Design review of a minibinder against a Helicobacter BspA family protein

The target is a BspA family leucine-rich repeat surface protein from Helicobacter.

Target sequence: MGDIDVSAVTDMGELFERSKRTDFSGIESWDASQVTDVSSMFFRAEFFNTDISKWNVSNVKNMSRMFSWATSFNQPLESWDISKVENMDSMFYGAESFSQMLDSWNLSVEKLKKYFEKHDDF

Starting binder sequence: DRERFQRAVEETLRKMEKAETESQLASLFIQLSPRLVVMLKRGIEFDFDEIKRRLRRMAEENPSFVELVELMIEVIEKMIEKAAQ

Predicted starting complex, target first:
Amino acid sequence: MGDIDVSAVTDMGELFERSKRTDFSGIESWDASQVTDVSSMFFRAEFFNTDISKWNVSNVKNMSRMFSWATSFNQPLESWDISKVENMDSMFYGAESFSQMLDSWNLSVEKLKKYFEKHDDF
Amino acid sequence: DRERFQRAVEETLRKMEKAETESQLASLFIQLSPRLVVMLKRGIEFDFDEIKRRLRRMAEENPSFVELVELMIEVIEKMIEKAAQ
Repeated sequence: MGDIDVSAVTDMGELFERSKRTDFSGIESWDASQVTDVSSMFFRAEFFNTDISKWNVSNVKNMSRMFSWATSFNQPLESWDISKVENMDSMFYGAESFSQMLDSWNLSVEKLKKYFEKHDDF
Repeated sequence: DRERFQRAVEETLRKMEKAETESQLASLFIQLSPRLVVMLKRGIEFDFDEIKRRLRRMAEENPSFVELVELMIEVIEKMIEKAAQ
């Protein structure tokens, strides 16, 4: 998928929701600098584990459920600039393989309260 | 398989007991919580009362963690309640 030009895309919500793809090669190089919404982008994408650490997410406002139930996902996200993110609700809920540091995200009790507020899908 | 989930939870709890900042503790709970959800859904046994006791001990040792620990316990209790439905 590296030959797909996404540089003008602003909304990637649900793009790979419930995807059964086992090969996401090429998305590592996507220019996400104009994207504002990635909500549910990989929701239940059970085989997704491509290194997207180099994406420019600095304009993203909504990351809700982005990796929810992405059960194979375990890639570094520490370098992501999440300063504009307003919604990260349930971002990693059910993402059982995820074990990366997020210390630079400066997570607070208030952010965690919101993060866990809507866990209706059990 | 079951033992791997139990070891991963134990390892994360040990890191949480060494956390020096709220941000570190919060990040580790985000890592812990999806494993707890899976263990509850698949019926993988773990002593959740012991998890809550260890969390309370963290607040006793570092009072600045009290609010975060109370939230984490509340989240765990809601997970257990939902799994019983």

All structures and binding effects here are computed predictions, with no experimental measurements behind them.

The first mutant makes two substitutions in the binder's second helix, Ser27Tyr and Lys41Tyr. Ser27 hydrogen-bonds to the backbone of target Leu102, while Lys41 lies against target Trp69 and Phe122. Computed binding goes down, leaving the starting design as the incumbent. Tyr27 reaches further across the target, but binder Ser23 loses its hydrogen bonds to the target backbone, and Tyr41 lets go of target Phe122. Either bulky ring could be responsible.

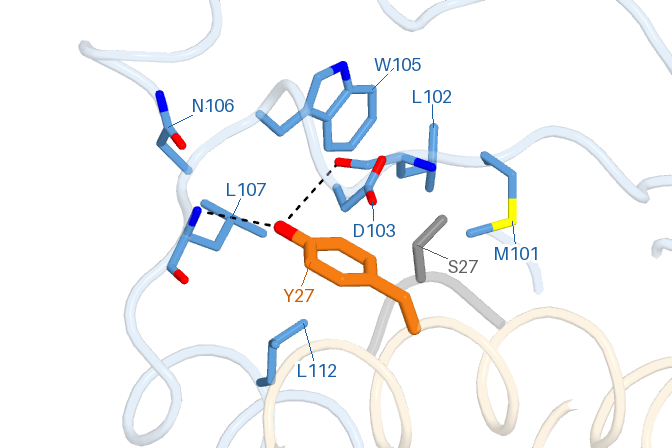
Ser27Tyr, with the old side chain in gray, the new one in orange and target residues, including Leu102, Asp103 and Leu107, in blue. Throughout, dashed lines are the polar contacts of just the one model drawn; the text counts only contacts that most of the models share.

Ala26Leu comes with Lys41Arg. Binder Ala26 sits against target Leu107 and Leu112, and Lys41 spans target Trp69 and Phe122. This mutant is expected to be a much weaker binder. Leu26 adds target Ser108, but binder Ile30 loses target Tyr115, suggesting that the leucine wedges the helix away. Arginine, like tyrosine, fails to keep the contact with target Phe122.

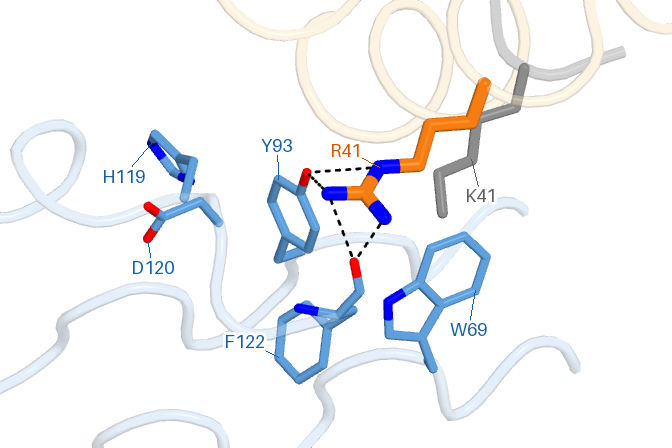
Lys41Arg beside target Trp69, Tyr93 and Phe122.

Gln24Glu and Lys82Arg alter a glutamine that grazes target Asp103 and a fourth-helix lysine resting on target Phe122. Computed binding goes up, and both substitutions enter the incumbent. Arg82 meets target Asp120, a plausible charge match, while Glu24 makes only marginal contact. Binder Leu28 and Val38 also settle against target Met101 and Trp69, respectively. Neither substitution can be credited alone.

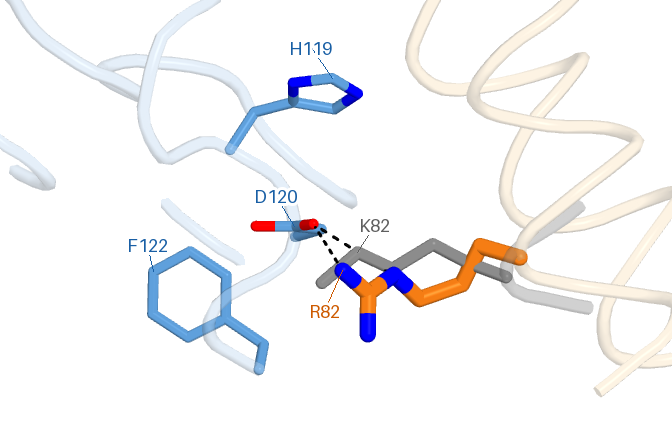
Lys82Arg with target His119, Asp120 and Phe122.

In the binder's fourth helix, Leu68Pro and Val75Gly replace residues touching target Val109 and Phe116, respectively. Computed binding drops sharply, and the pair is discarded. Pro68 still meets target Val109, but Gly75 hardly reaches target Phe116, and binder Ser33 loses that ring too. Proline and glycine both tend to destabilize helices, which may compound the lost packing.

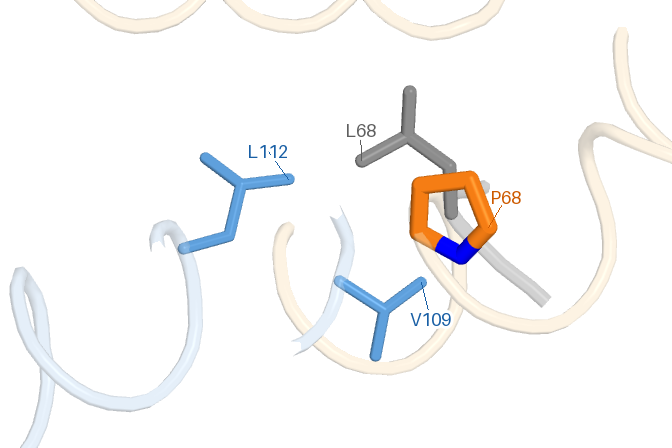
Leu68Pro near target Val109 and Leu112.

Leu71Phe enlarges a binder side chain lying among target Val109, Leu112 and Lys113. Computed binding is about the same, so the incumbent keeps leucine. The ring trades target Val109 for Phe116, apparently an even exchange of hydrophobic contact.

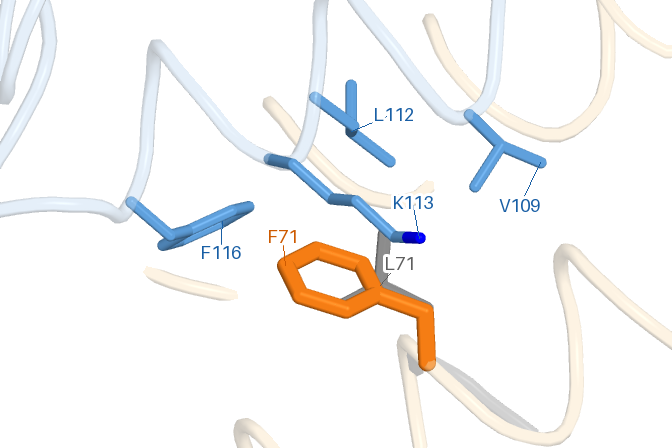
Leu71Phe among target Val109, Leu112, Lys113 and Phe116.

The next mutant combines Glu24Lys with Gln31Val. Binder Glu24 skims target Met101 and Asp103, while Gln31 touches target Ser99 and hydrogen-bonds to the backbone of target Gln100. A weaker binder is expected, and the incumbent stands. Lys24 forms a salt bridge with target Asp103, but valine cannot make the glutamine's hydrogen bond, and binder Ser27 loses its own bond to the target backbone. Those losses seem to outweigh the new charge pair.

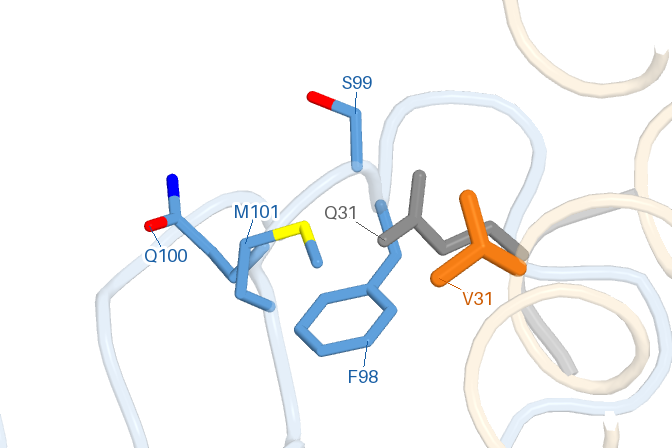
Gln31Val beside target Phe98, Ser99, Gln100 and Met101.

Phe5Tyr adds a hydroxyl to a ring in the binder's first helix that leans on target Glu96. Computed binding holds level, and the substitution is not kept. Tyr5 gains a hydrogen bond to the glutamate, perhaps worth little more than the bonds to water it replaces.

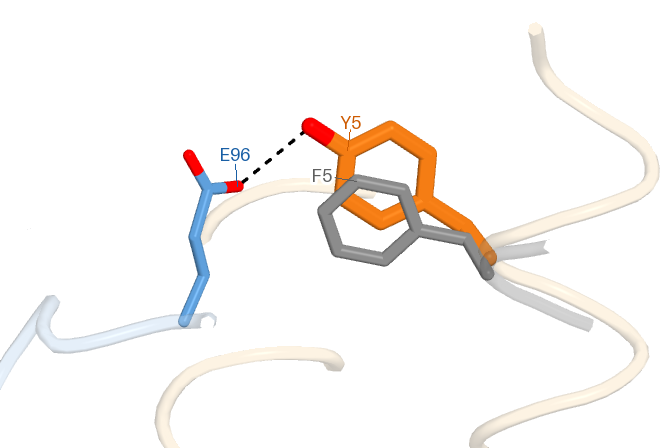
Phe5Tyr next to target Glu96.

Pro34Ala changes a residue within the binder's second helix that presses against target Gly94 and Ala95. The mutant is expected to be a stronger binder and becomes the incumbent. Ala34 only brushes this target loop, and binder Glu22 gains a hydrogen bond to the backbone of target Val109. The benefit may come from a more regular helix, since alanine restores the backbone amide hydrogen that proline lacks while staying small.

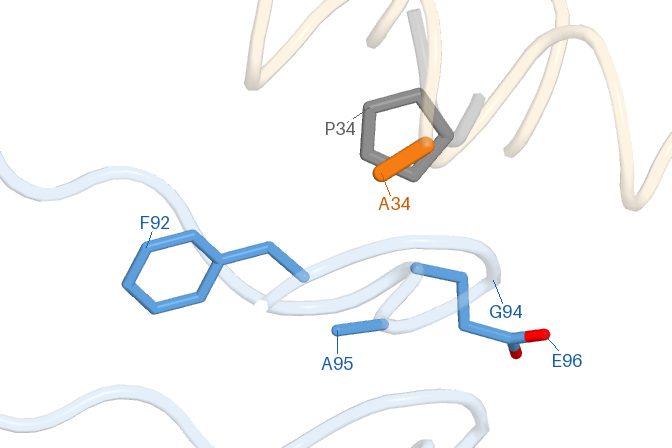
Pro34Ala facing target Phe92, Gly94, Ala95 and Glu96.

Phe5Leu is paired with Ser23Lys. Binder Phe5 contacts target Glu96, and Ser23 hydrogen-bonds to the backbone of target Asp103 and Leu107. Computed binding rises, and both are carried forward. Lys23 lies along target Asp103 and hydrogen-bonds to target Asn106, Leu5 largely withdraws, and binder Arg35 gains a bond to target Ser99. A positive charge beside the aspartate is a plausible benefit, though the two effects are not separated.

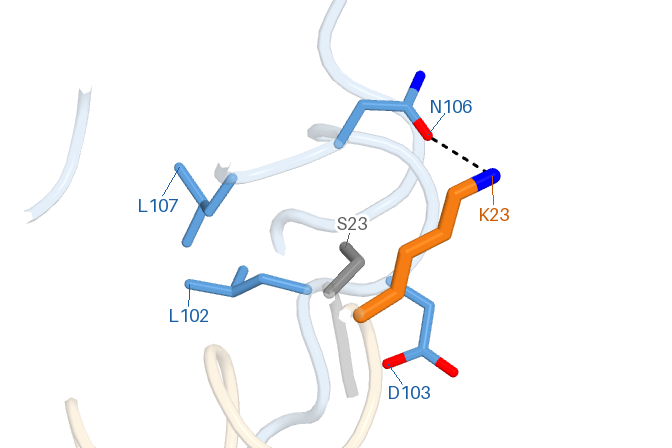
Ser23Lys with target Asp103, Asn106 and Leu107.

Leu5Gly removes a binder side chain that has only glancing contact with target Glu96. Computed binding is essentially unchanged, and leucine stays. Gly5 makes no lasting contact, suggesting that the interface needs little from this position.

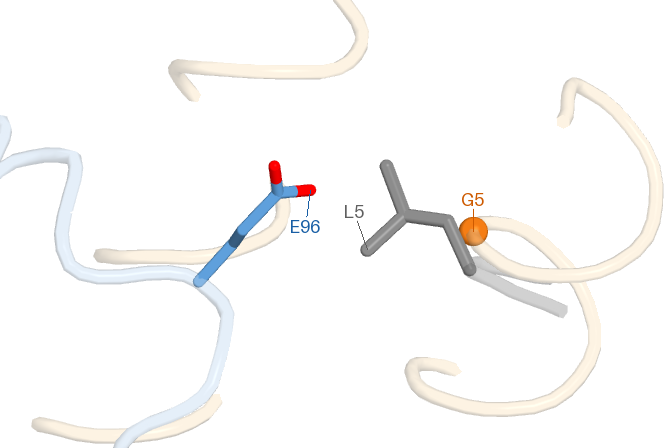
Leu5Gly near target Glu96.

Glu24Ile and Leu68Asn come next. In the incumbent, Glu24 rests on target Met101 near the similarly charged target Asp103, and Leu68 touches target Val109. The mutant is expected to bind about equally well and is not adopted. Ile24 touches both neighbors without the repulsion, and Asn68 keeps its partner, but binder Val37 and Ala83 lose target Phe122. Gains and losses may cancel, or both positions may simply be tolerant.

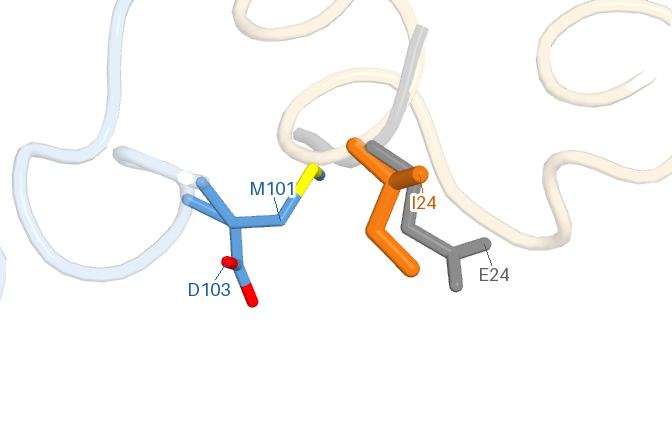
Glu24Ile beside target Met101 and Asp103.

Leu28Glu and Leu71Ile replace binder leucines, the first against target Met101 and the second against target Leu112 and Lys113. Computed binding goes down steeply, so both leucines remain. Glu28 leaves the interface, and Ile71 shifts from target Leu112 to Val109. A carboxylate is a poor partner for methionine, and isoleucine branches closer to the backbone, so either change could spoil hydrophobic packing.

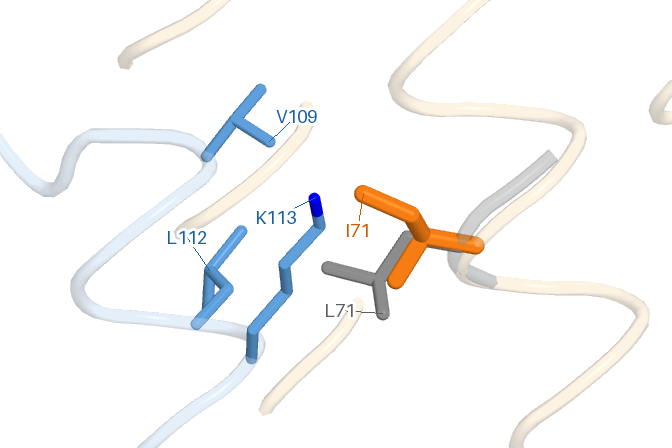
Leu71Ile among target Val109, Leu112 and Lys113.

Arg56Leu alters a residue in the binder's third helix that sits clear of the target. Computed binding stays about where it was, and the incumbent is retained. Leu56 is also out of reach. Binder Lys41 loses its hydrogen bond to the backbone of target Phe122, hinting that this bond is dispensable.

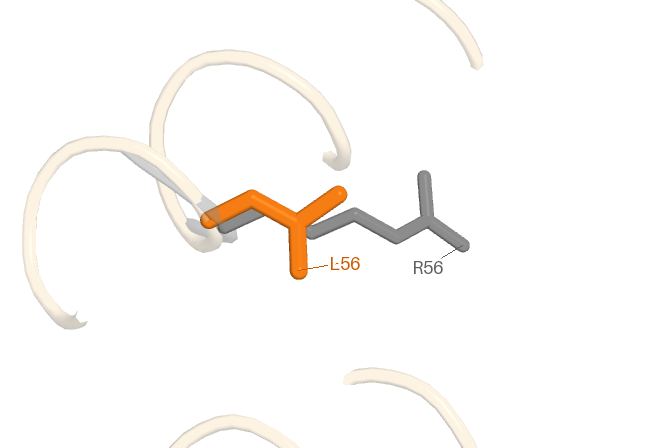
Arg56Leu, with no target residue close enough to draw.

Leu5Lys is combined with Ile30Ala. Binder Leu5 grazes target Glu96, whereas Ile30 nestles among target Phe92, Leu112 and Tyr115. A far weaker binder is expected, and neither change is kept. The mutant cannot be placed reliably on the target, so its contacts are unknown. Since position 5 tolerates other changes, an underfilled hydrophobic pocket is the likelier cause, although the lysine is not tested alone.

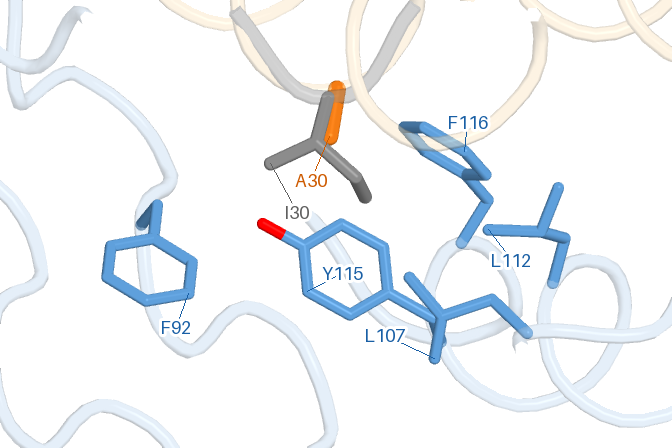
Ile30Ala, overlaid on the incumbent's pose, with target Phe92, Leu112 and Tyr115.

Ser27Asp and Ser33Leu replace two small binder residues. Ser27 touches target Met101 and bonds to the backbone of target Leu102, and Ser33 abuts target Phe116. Computed binding falls a long way, and the serines stay. The predicted placement is too uncertain to assign contacts. Burying a charge near the target backbone or crowding the phenylalanine could each explain the loss.

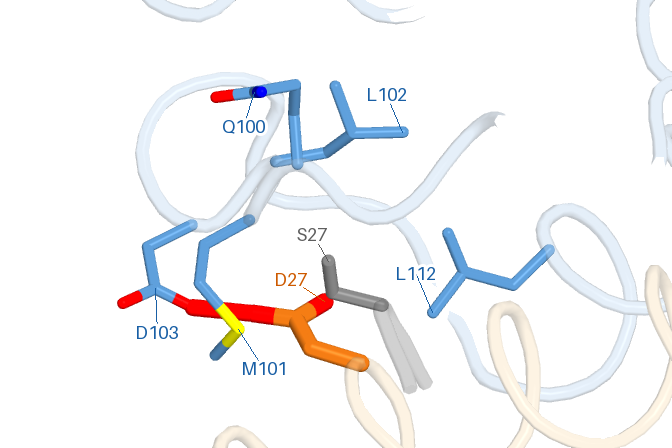
Ser27Asp with target Met101, Leu102 and Asp103.

Val38Met lengthens a binder side chain touching target Trp69, Gly94 and Glu96. No appreciable change in computed binding follows, so valine remains. Methionine meets the same partners, and its extra length appears to add nothing.

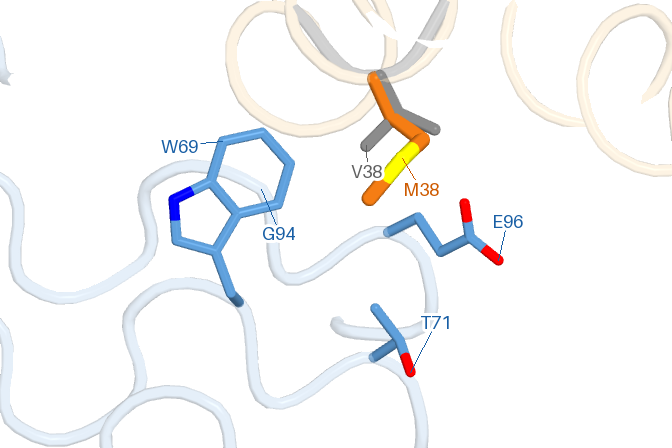
Val38Met beside target Trp69, Gly94 and Glu96.

Arg35Glu accompanies Leu71Lys. Binder Arg35 hydrogen-bonds to target Ser99 and to the backbone of target Glu96 and Phe98, while Leu71 covers target Leu112 and Lys113. The mutant is expected to be a much weaker binder and is set aside. No dependable bound structure emerges. Glutamate cannot donate arginine's hydrogen bonds and may repel target Glu96, while lysine brings charge to a hydrophobic patch beside target Lys113. Either might suffice.

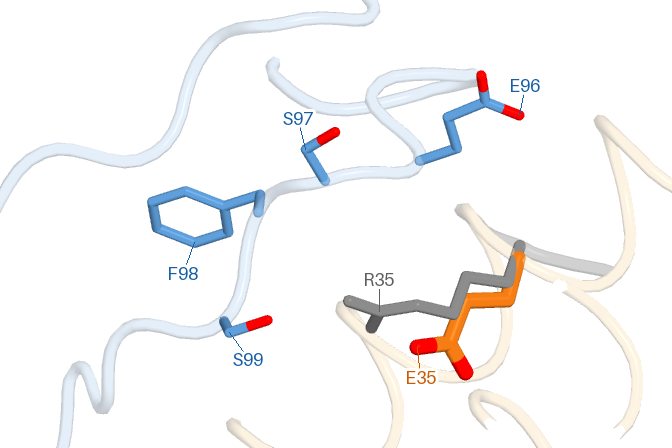
Arg35Glu, overlaid on the incumbent's pose, with target Glu96, Phe98 and Ser99.

Ala34Met enlarges the binder alanine that lightly touches target Phe92, Gly94 and Ala95. Computed binding goes down heavily, and alanine is retained. Met34 presses into target Phe92, Ala95 and Phe98, but binder Gln31 loses target Phe98, and binder Arg35 loses its packing against target Glu96 and its bond to target Ser99. The added bulk probably pushes these neighbors away from the loop.

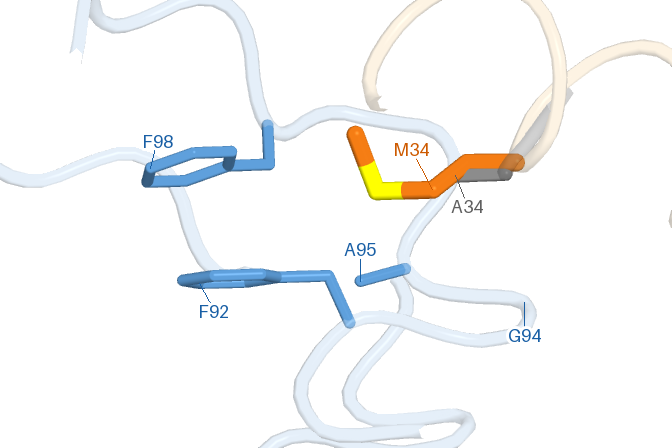
Ala34Met facing target Phe92, Gly94, Ala95 and Phe98.

The best design overall carries Phe5Leu, Ser23Lys, Gln24Glu, Pro34Ala and Lys82Arg. It is expected to be a much stronger binder than the starting design, and its interface is predicted with confidence.

Final binder sequence: DRERLQRAVEETLRKMEKAETEKELASLFIQLSARLVVMLKRGIEFDFDEIKRRLRRMAEENPSFVELVELMIEVIEKMIERAAQ

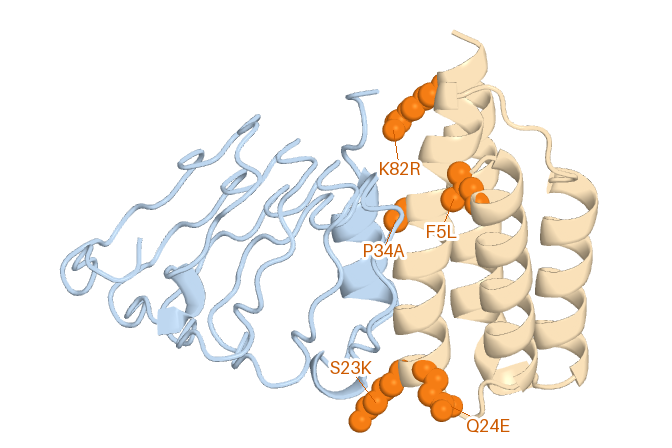
The whole final complex, with the target in pale blue, the binder in pale orange and side chains that differ from the start as orange spheres.

The predictions favor a binder that lays one helix closely along the target loop from Phe92 to Leu102 and shares the covering of target Leu112 and Phe116 with another. The clearest preference is at binder position 34, where alanine does better than proline and far better than methionine. Around it, binder Ser27, Gln31 and Arg35 supply hydrogen bonds to the target backbone. Hydrophobic contact comes from binder Ile30 in the pocket of target Phe92, Leu112 and Tyr115, from binder Leu28 on target Met101, from leucine or phenylalanine at binder position 71 on target Leu112, and from binder Val75 on target Phe116. The case for these polar and hydrophobic anchors rests mostly on paired substitutions, so their individual weights are uncertain.

At the edges, the predictions favor binder Lys23 near target Asp103 and Asn106, binder Arg82 near target His119, and binder Lys41 across target Trp69 and Phe122, again on paired evidence. Binder positions 5, 24, 38 and 56 appear to allow some variety. They argue against bulk at binder positions 26, 27, 33 and 34, negative charge at 27, 28 and 35, a smaller residue at 30, isoleucine or lysine at 71, and proline or glycine within the two contacting helices.